Substitutions in an antibody Fv against a NIPSNAP family containing protein

The target is a NIPSNAP family containing protein: MRVFQLRTYTLKTPEAAAQYAEIWYAHITSLKAFHIQTHGVFQPLAHERQVIALVSYPENADVPALGAAYMSSDAFRADMAGFDIAMIEKVEETLLGALPASPLQ

The starting Fv, numbered sequentially along each chain: VH: EVQLQQSGAEVVRSGASVKLSCTASGFLLFFFSTHWVKQRPEKGLEWIGWIARFGEIKYVPKFQGKATMTADTSSNTAYLQLSSLTSEDTAVYYCNAVLEYYGARRDYWGQGTLVTVSA VL: DIVMTQSQKFMSTSVGDRVSITCKASQNIDDKLAWYQQKPGQSPKLMIYSASKRYTGVPDRFTGSGSGTDFTLTISNMQSEDLADYFCQQLDDTPYTFGAGTKLELK

Backbone model:
Amino acid sequence: MRVFQLRTYTLKTPEAAAQYAEIWYAHITSLKAFHIQTHGVFQPLAHERQVIALVSYPENADVPALGAAYMSSDAFRADMAGFDIAMIEKVEETLLGALPASPLQ
Amino acid sequence: EVQLQQSGAEVVRSGASVKLSCTASGFLLFFFSTHWVKQRPEKGLEWIGWIARFGEIKYVPKFQGKATMTADTSSNTAYLQLSSLTSEDTAVYYCNAVLEYYGARRDYWGQGTLVTVSA
Amino acid sequence: DIVMTQSQKFMSTSVGDRVSITCKASQNIDDKLAWYQQKPGQSPKLMIYSASKRYTGVPDRFTGSGSGTDFTLTISNMQSEDLADYFCQQLDDTPYTFGAGTKLELK
Repeated sequence: MRVFQLRTYTLKTPEAAAQYAEIWYAHITSLKAFHIQTHGVFQPLAHERQVIALVSYPENADVPALGAAYMSSDAFRADMAGFDIAMIEKVEETLLGALPASPLQ
Repeated sequence: EVQLQQSGAEVVRSGASVKLSCTASGFLLFFFSTHWVKQRPEKGLEWIGWIARFGEIKYVPKFQGKATMTADTSSNTAYLQLSSLTSEDTAVYYCNAVLEYYGARRDYWGQGTLVTVSA
Repeated sequence: DIVMTQSQKFMSTSVGDRVSITCKASQNIDDKLAWYQQKPGQSPKLMIYSASKRYTGVPDRFTGSGSGTDFTLTISNMQSEDLADYFCQQLDDTPYTFGAGTKLELK
């Protein structure tokens, strides 16, 4: 069974959130190299300072180890080049299991 | 290549201040917590404090007024400033970058910086 | 502050021995205990975290056990490269205090 993760990034300004949204073009590719699939990247319509991403880990993955490996990777660091990472205020992460009714499995 | 490179040894006079640096290569320090640790031969290891993930600084009361921790995300560098130096401040100072992620840990140490306080 | 006590300052051992190093916390710290190895002139090296989890690259002969207040680092089949100082650190509450260390020496 695949583990899903909802990631909510809160940026200090709406402009920083827009800039961070552009980083996700690179993140989708770098995550794929770690076998982490991106299912969507969203902006909450009522919260202009946030970017929300839904990802999933491979079946039977050691999710903690794989997530830590990605965040400490050269690929992750390269994705952040040119973005002012100090504009990230908060990252909230929730691990999810798909319910039987979910179209995503 | 993951590395925490600390600034070189310091010989400083009593009453002065010193600012030590710790620069990360191969990972972004902002996404790790950065800890500072003091080591004296007869006193062992003392935890000074940390800069949490995403830059929030938390001070340990014992070192408030003595130690000031800062970070510069653009240079991927954390700093430890020690003020009003006395012989008790003569020690090796380590930076330690830690990522804890759902029970997985990445743990990196700098090589240490010797601070010698002269009279 | 949480006091971490390593009651043995020195321990004499031989290659091939089973060695147990103890660490006692002054209050319950659950499993929030790390063990470090330090050799002269080197920075500390993480061996065990969360009381019992081996860090990447640490040989199977290193085993951490315990929870609450009483913790043990066990080295089975002691090797010459394992001669070092060993420190525990609690990570339950700031300041994240260390034990005074235990030095392994050859008999």

All structures and binding outcomes here are computed predictions, not measurements.

1. What does VH Y102T do, where the CDR-H3 tyrosine rests against target P64 and L95? It is predicted to be very damaging relative to the starting design. The Fv can no longer be placed reliably, perhaps because threonine is too short to cover this nonpolar patch.

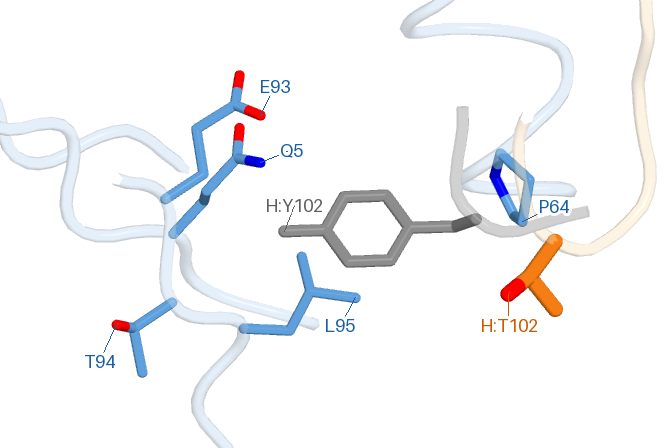
VH Y102T laid onto the earlier pose, with the old side chain gray, the new one orange, and target residues including P64 and L95 blue. Dashes in these pictures mark polar contacts in a single prediction; some don't hold up in repeat predictions, and the text doesn't count them.

2. How do VH F30T, Y101Q and Y102W fare together? In CDR-H1, F30 touches target I85 and A86. VH Y101 hydrogen-bonds to target Q5, R7 and E93 and lies along helix residues P64, G67, A68 and M71, while VH Y102 meets target P64 and L95. The calculation strongly disfavors this design. It gives no dependable contacts, and the blame cannot be divided among the substitutions.

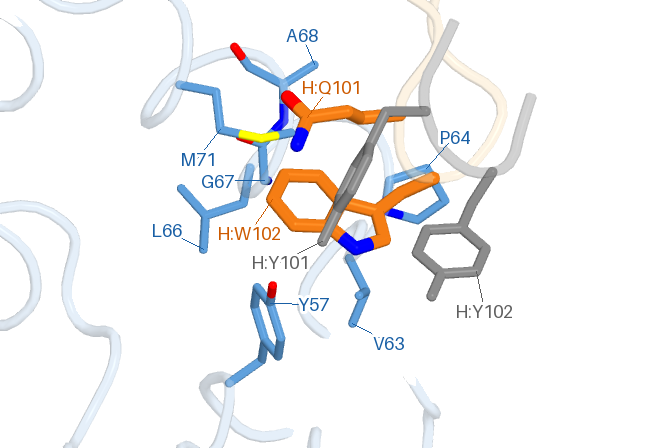
VH Y101Q and Y102W laid onto the earlier pose, near target P64, G67, A68 and M71.

3. What follows from VH Y108F, which removes the hydroxyl from a CDR-H3 ring that grazes target S72? The modelled interaction gets stronger, making this the best design so far. The ring still only grazes S72, so the effect is probably indirect. VH G26 gains a backbone-to-backbone hydrogen bond with target D74, VH F27 reaches target S72 and VH R106 reaches target A68, although VH F31 leaves target I85.

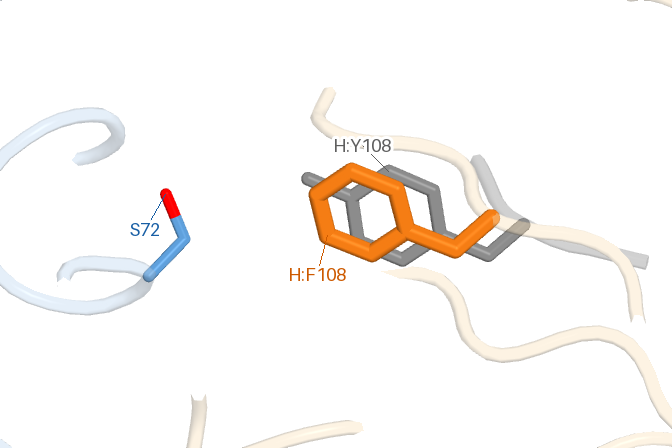
VH Y108F beside target S72.

4. With VH F108 carried forward, what does VH F27T do to the CDR-H1 contact with target S72? It is predicted to diminish binding sharply. No trustworthy pose emerges, suggesting that the ring supports either this contact or the loop's shape.

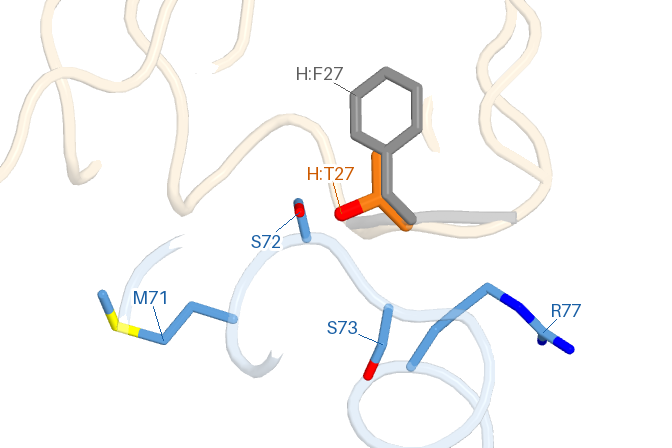
VH F27T laid onto the earlier pose, near target S72, S73 and R77.

5. What about VH F30T alone, replacing the ring against target I85 and A86? The modelled interaction gets much weaker. Threonine keeps I85 but not A86, and the bond between VH G26 and target D74 disappears. A small, polar, branched side chain may suit this nonpolar spot poorly and disturb the loop.

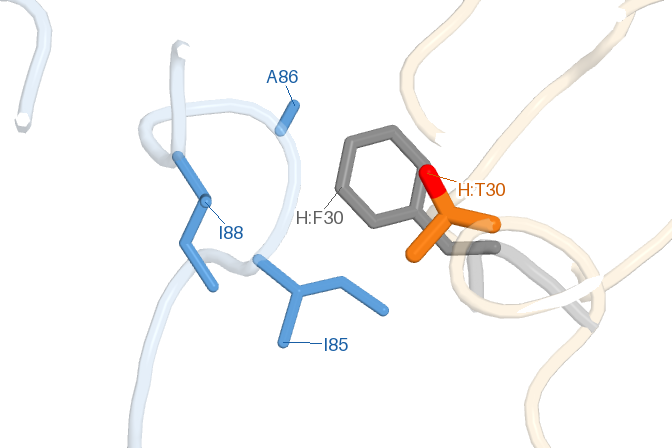
VH F30T beside target I85, A86 and I88.

6. How does VH F30A fare at the same contact with target I85 and A86? It is disfavored against the best design so far, though less severely than threonine. Alanine just brushes I85, framework residue VH T73 loses target A86, and VH F31 trades target M80 and I88 for M71 and I85. Both replacements suggest that bulk here helps seat CDR-H1.

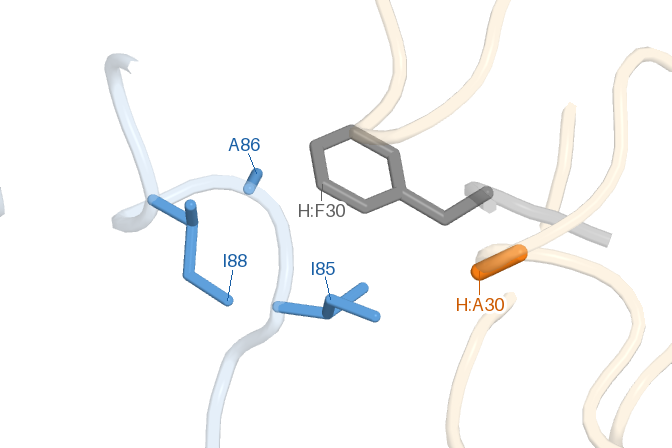
VH F30A beside target I85, A86 and I88.

7. What happens when VH G26Y, Y101N and R106K are combined? The glycine's backbone bonds to target D74, the tyrosine bonds to target Q5, R7 and E93, and the CDR-H3 arginine touches target A68 and hydrogen-bonds to S72. The set is predicted to be very damaging. The resulting pose is too uncertain to single out a cause.

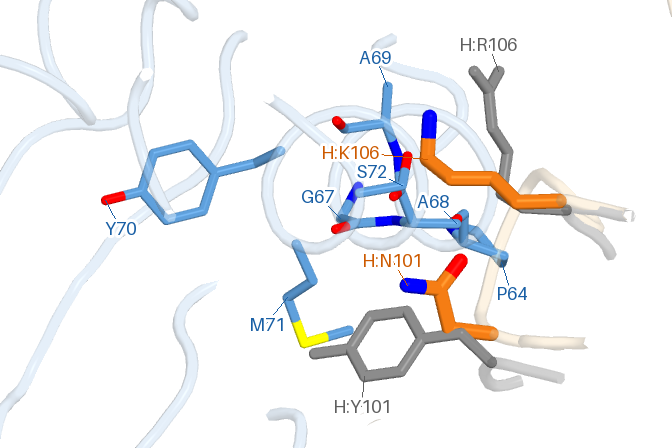
VH Y101N and R106K laid onto the earlier pose, near target P64, A68, M71 and S72.

8. What does VH Y101S do, putting serine where tyrosine lines the target helix and bonds to Q5, R7 and E93? It is strongly disfavored by the calculation, which finds no reliable placement. Serine has a hydroxyl too, but presumably cannot carry it far enough or cover the helix.

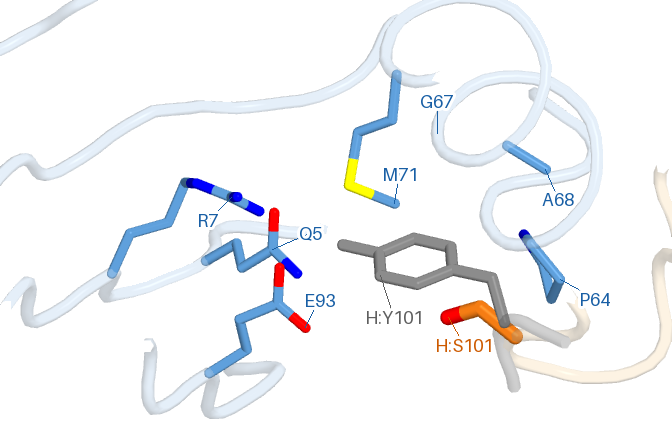
VH Y101S laid onto the earlier pose, near target Q5, R7, M71 and E93.

9. How does VH R106M fare, removing the charged group of the arginine at target A68 and S72? The modelled interaction becomes far weaker. The pose shifts, and methionine lies against target P64, A65 and A68 with no bond to S72. The backbones of VH G26 and F27 now bond to target S72, but G26 loses target D74 and VH L28 loses target R77. Arginine's polar tip may help hold the Fv in register along the helix.

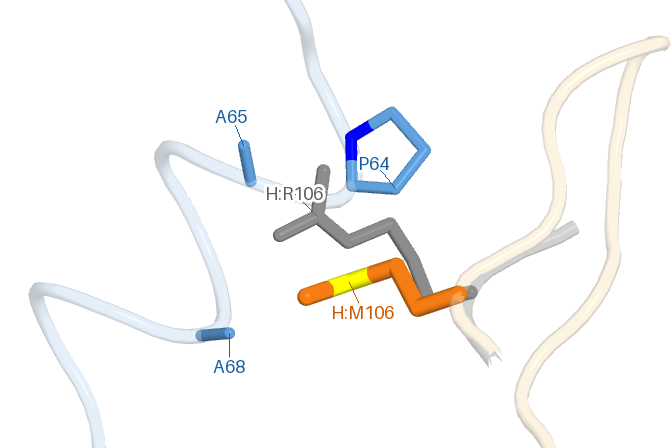
VH R106M near target P64, A65 and A68, with the old binder laid onto the new pose.

10. What comes of VH F31L, F32L and Y101F together? VH F31 contacts target F76, M80 and I88, VH F32 meets target S72, and VH Y101 bonds to target Q5, R7 and E93. The design is predicted to diminish binding greatly and has no dependable pose. Losing either CDR-H1 ring or the tyrosine hydroxyl could be responsible.

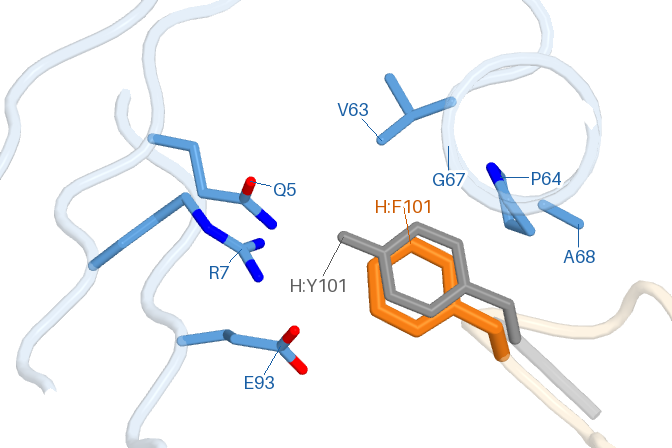
VH Y101F near target Q5, R7, P64 and E93.

11. And VH F31W, which enlarges the ring facing target F76, M80 and I88? This is predicted to boost binding, and it joins VH F108 in the best design so far. Tryptophan touches target M71, F76, I85 and I88, giving up M80, while VH F30 and T73 lose target A86. The broader ring probably fills this hydrophobic site more completely.

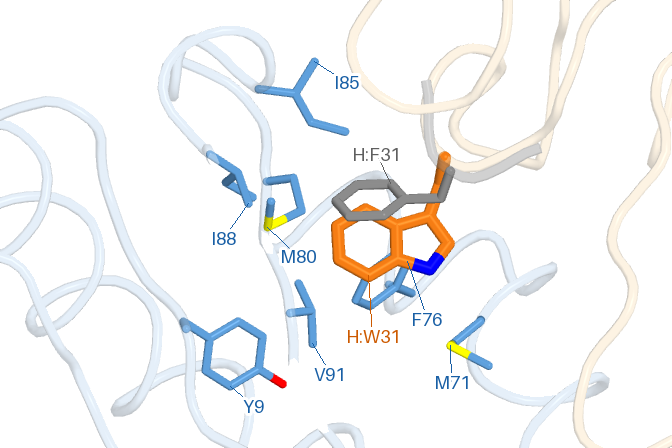
VH F31W among target M71, F76, M80, I85 and I88.

12. What does VH R106I do where arginine lies against target A68 and S72? The calculation disfavors it heavily and cannot settle on a pose. As with methionine, a nonpolar side chain seems unable to replace arginine's reach and hydrogen-bonding ability.

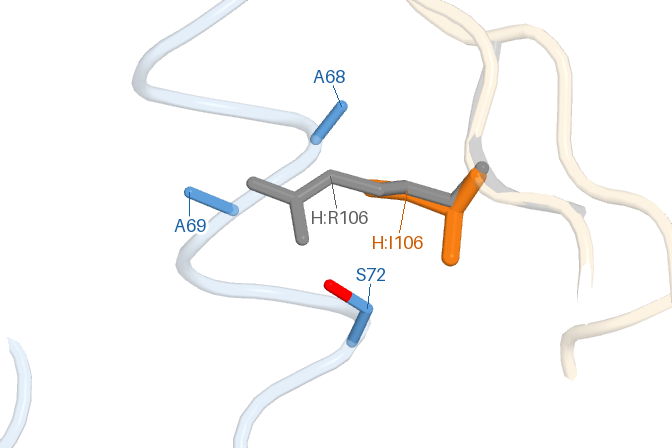
VH R106I laid onto the earlier pose, near target A68, A69 and S72.

13. How does VH Y102M fare at the tyrosine's contact with target P64 and L95? It is predicted to be tolerated, with little change, and the best design so far stands. Methionine keeps both contacts. Given the threonine result, this patch appears to need nonpolar reach more than a ring.

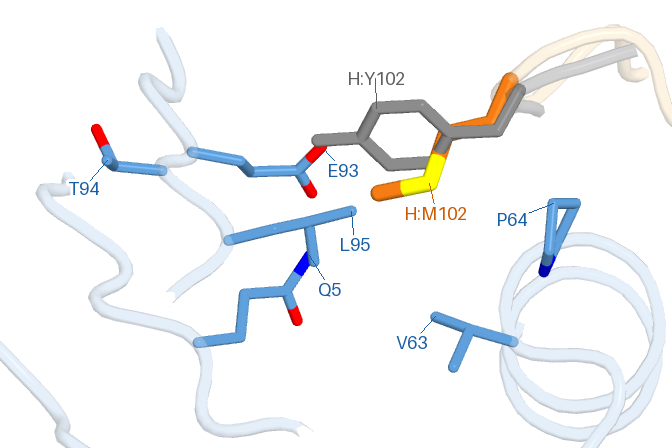
VH Y102M near target V63, P64 and L95.

14. What about VH A104V, enlarging a CDR-H3 alanine that touches target P64? The modelled interaction is about as strong as before, so the design is not adopted. Valine adds target A65 and VH T73 gains a hydrogen bond to target D84, but VH R106 loses target A68. These changes may offset one another.

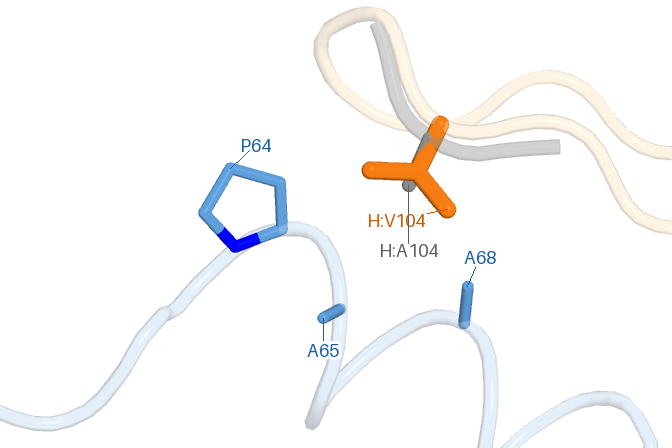
VH A104V beside target P64, A65 and A68.

15. What happens when VH Y102M and A104V accompany the reversion VH F108Y? The outgoing tyrosine touches target P64 and L95, the alanine P64, and the phenylalanine S72. The combination is predicted to be advantageous and becomes the best design so far. Methionine covers target V63, P64 and L95, valine meets P64 and A68, and the restored tyrosine skims S72. VH T73 bonds to target D84, while VH L99 loses target A68 and M71 and VH R106 no longer rests against target S72. Two individually neutral substitutions may cooperate around target P64, but their share cannot be separated from the reversion's.

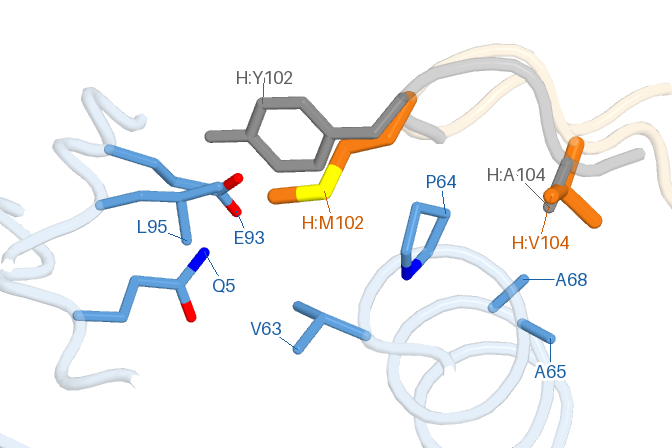
VH Y102M and A104V near target V63, P64, A68 and L95.

16. What does VH Y101L do, now that the tyrosine bonds to target Q5 and E93 while still lining the helix? It is predicted to be severely damaging, leaving the Fv's position uncertain. Leucine offers nonpolar surface, but the site likely also needs a flat ring and a polar tip.

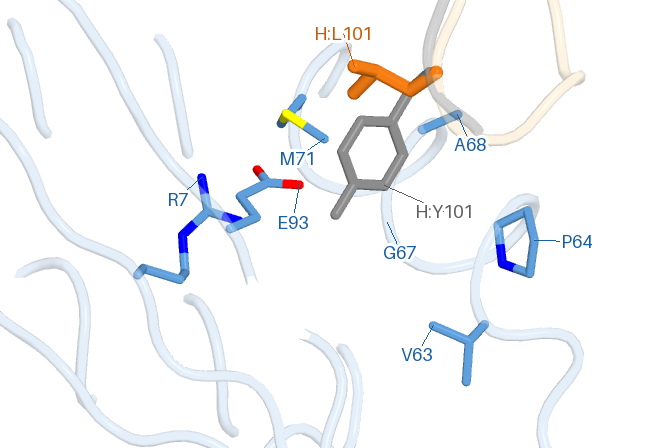
VH Y101L laid onto the earlier pose, near target P64, A68, M71 and E93.

17. How does VH Y101H fare, offering a different polar ring to target Q5, E93 and the helix? The modelled interaction gets much weaker, and tyrosine stays. Histidine retains target P64, G67, A68 and M71 and a hydrogen bond to E93, but loses the bond to Q5 and the snug fit against E93. VH V104 gains target A65. The shorter ring apparently cannot span the whole site.

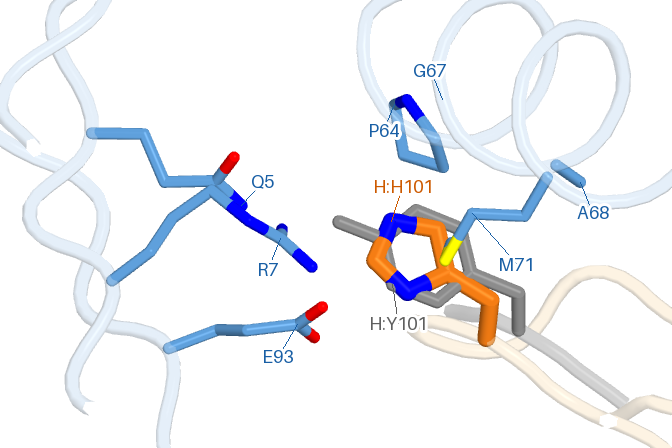
VH Y101H near target Q5, P64, M71 and E93.

Design 15 is the best overall and is predicted to bind far more strongly than the start. It carries VH F31W, Y102M and A104V, with VH Y108 restored and VL unchanged: VH: EVQLQQSGAEVVRSGASVKLSCTASGFLLFWFSTHWVKQRPEKGLEWIGWIARFGEIKYVPKFQGKATMTADTSSNTAYLQLSSLTSEDTAVYYCNAVLEYMGVRRDYWGQGTLVTVSA VL: DIVMTQSQKFMSTSVGDRVSITCKASQNIDDKLAWYQQKPGQSPKLMIYSASKRYTGVPDRFTGSGSGTDFTLTISNMQSEDLADYFCQQLDDTPYTFGAGTKLELK

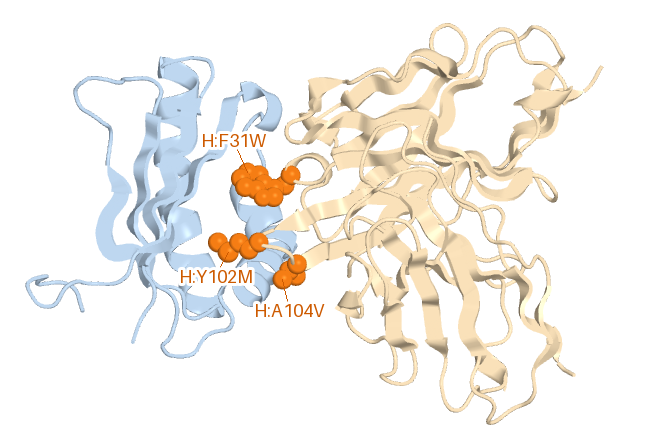
The final complex, with the target pale blue, the binder pale orange and side chains that differ from the start as orange spheres.

What does this target want from a binder? The predictions favor an interface carried mainly by CDR-H1 and CDR-H3. They prefer tyrosine at VH 101, lining the target helix and bonding to Q5 and E93, and tryptophan at VH 31 against target M71, F76 and I85. They also favor arginine at VH 106 near target S72, and a long, largely nonpolar side chain at VH 102 over target P64 and L95. Alanine or valine fits at VH 104. Phenylalanine is preferred at VH 27 and 30, although F30 is not among the final contacts. The calculations argue against shrinking those two rings, placing threonine at VH 102, making VH 106 nonpolar, or replacing VH Y101, even with histidine.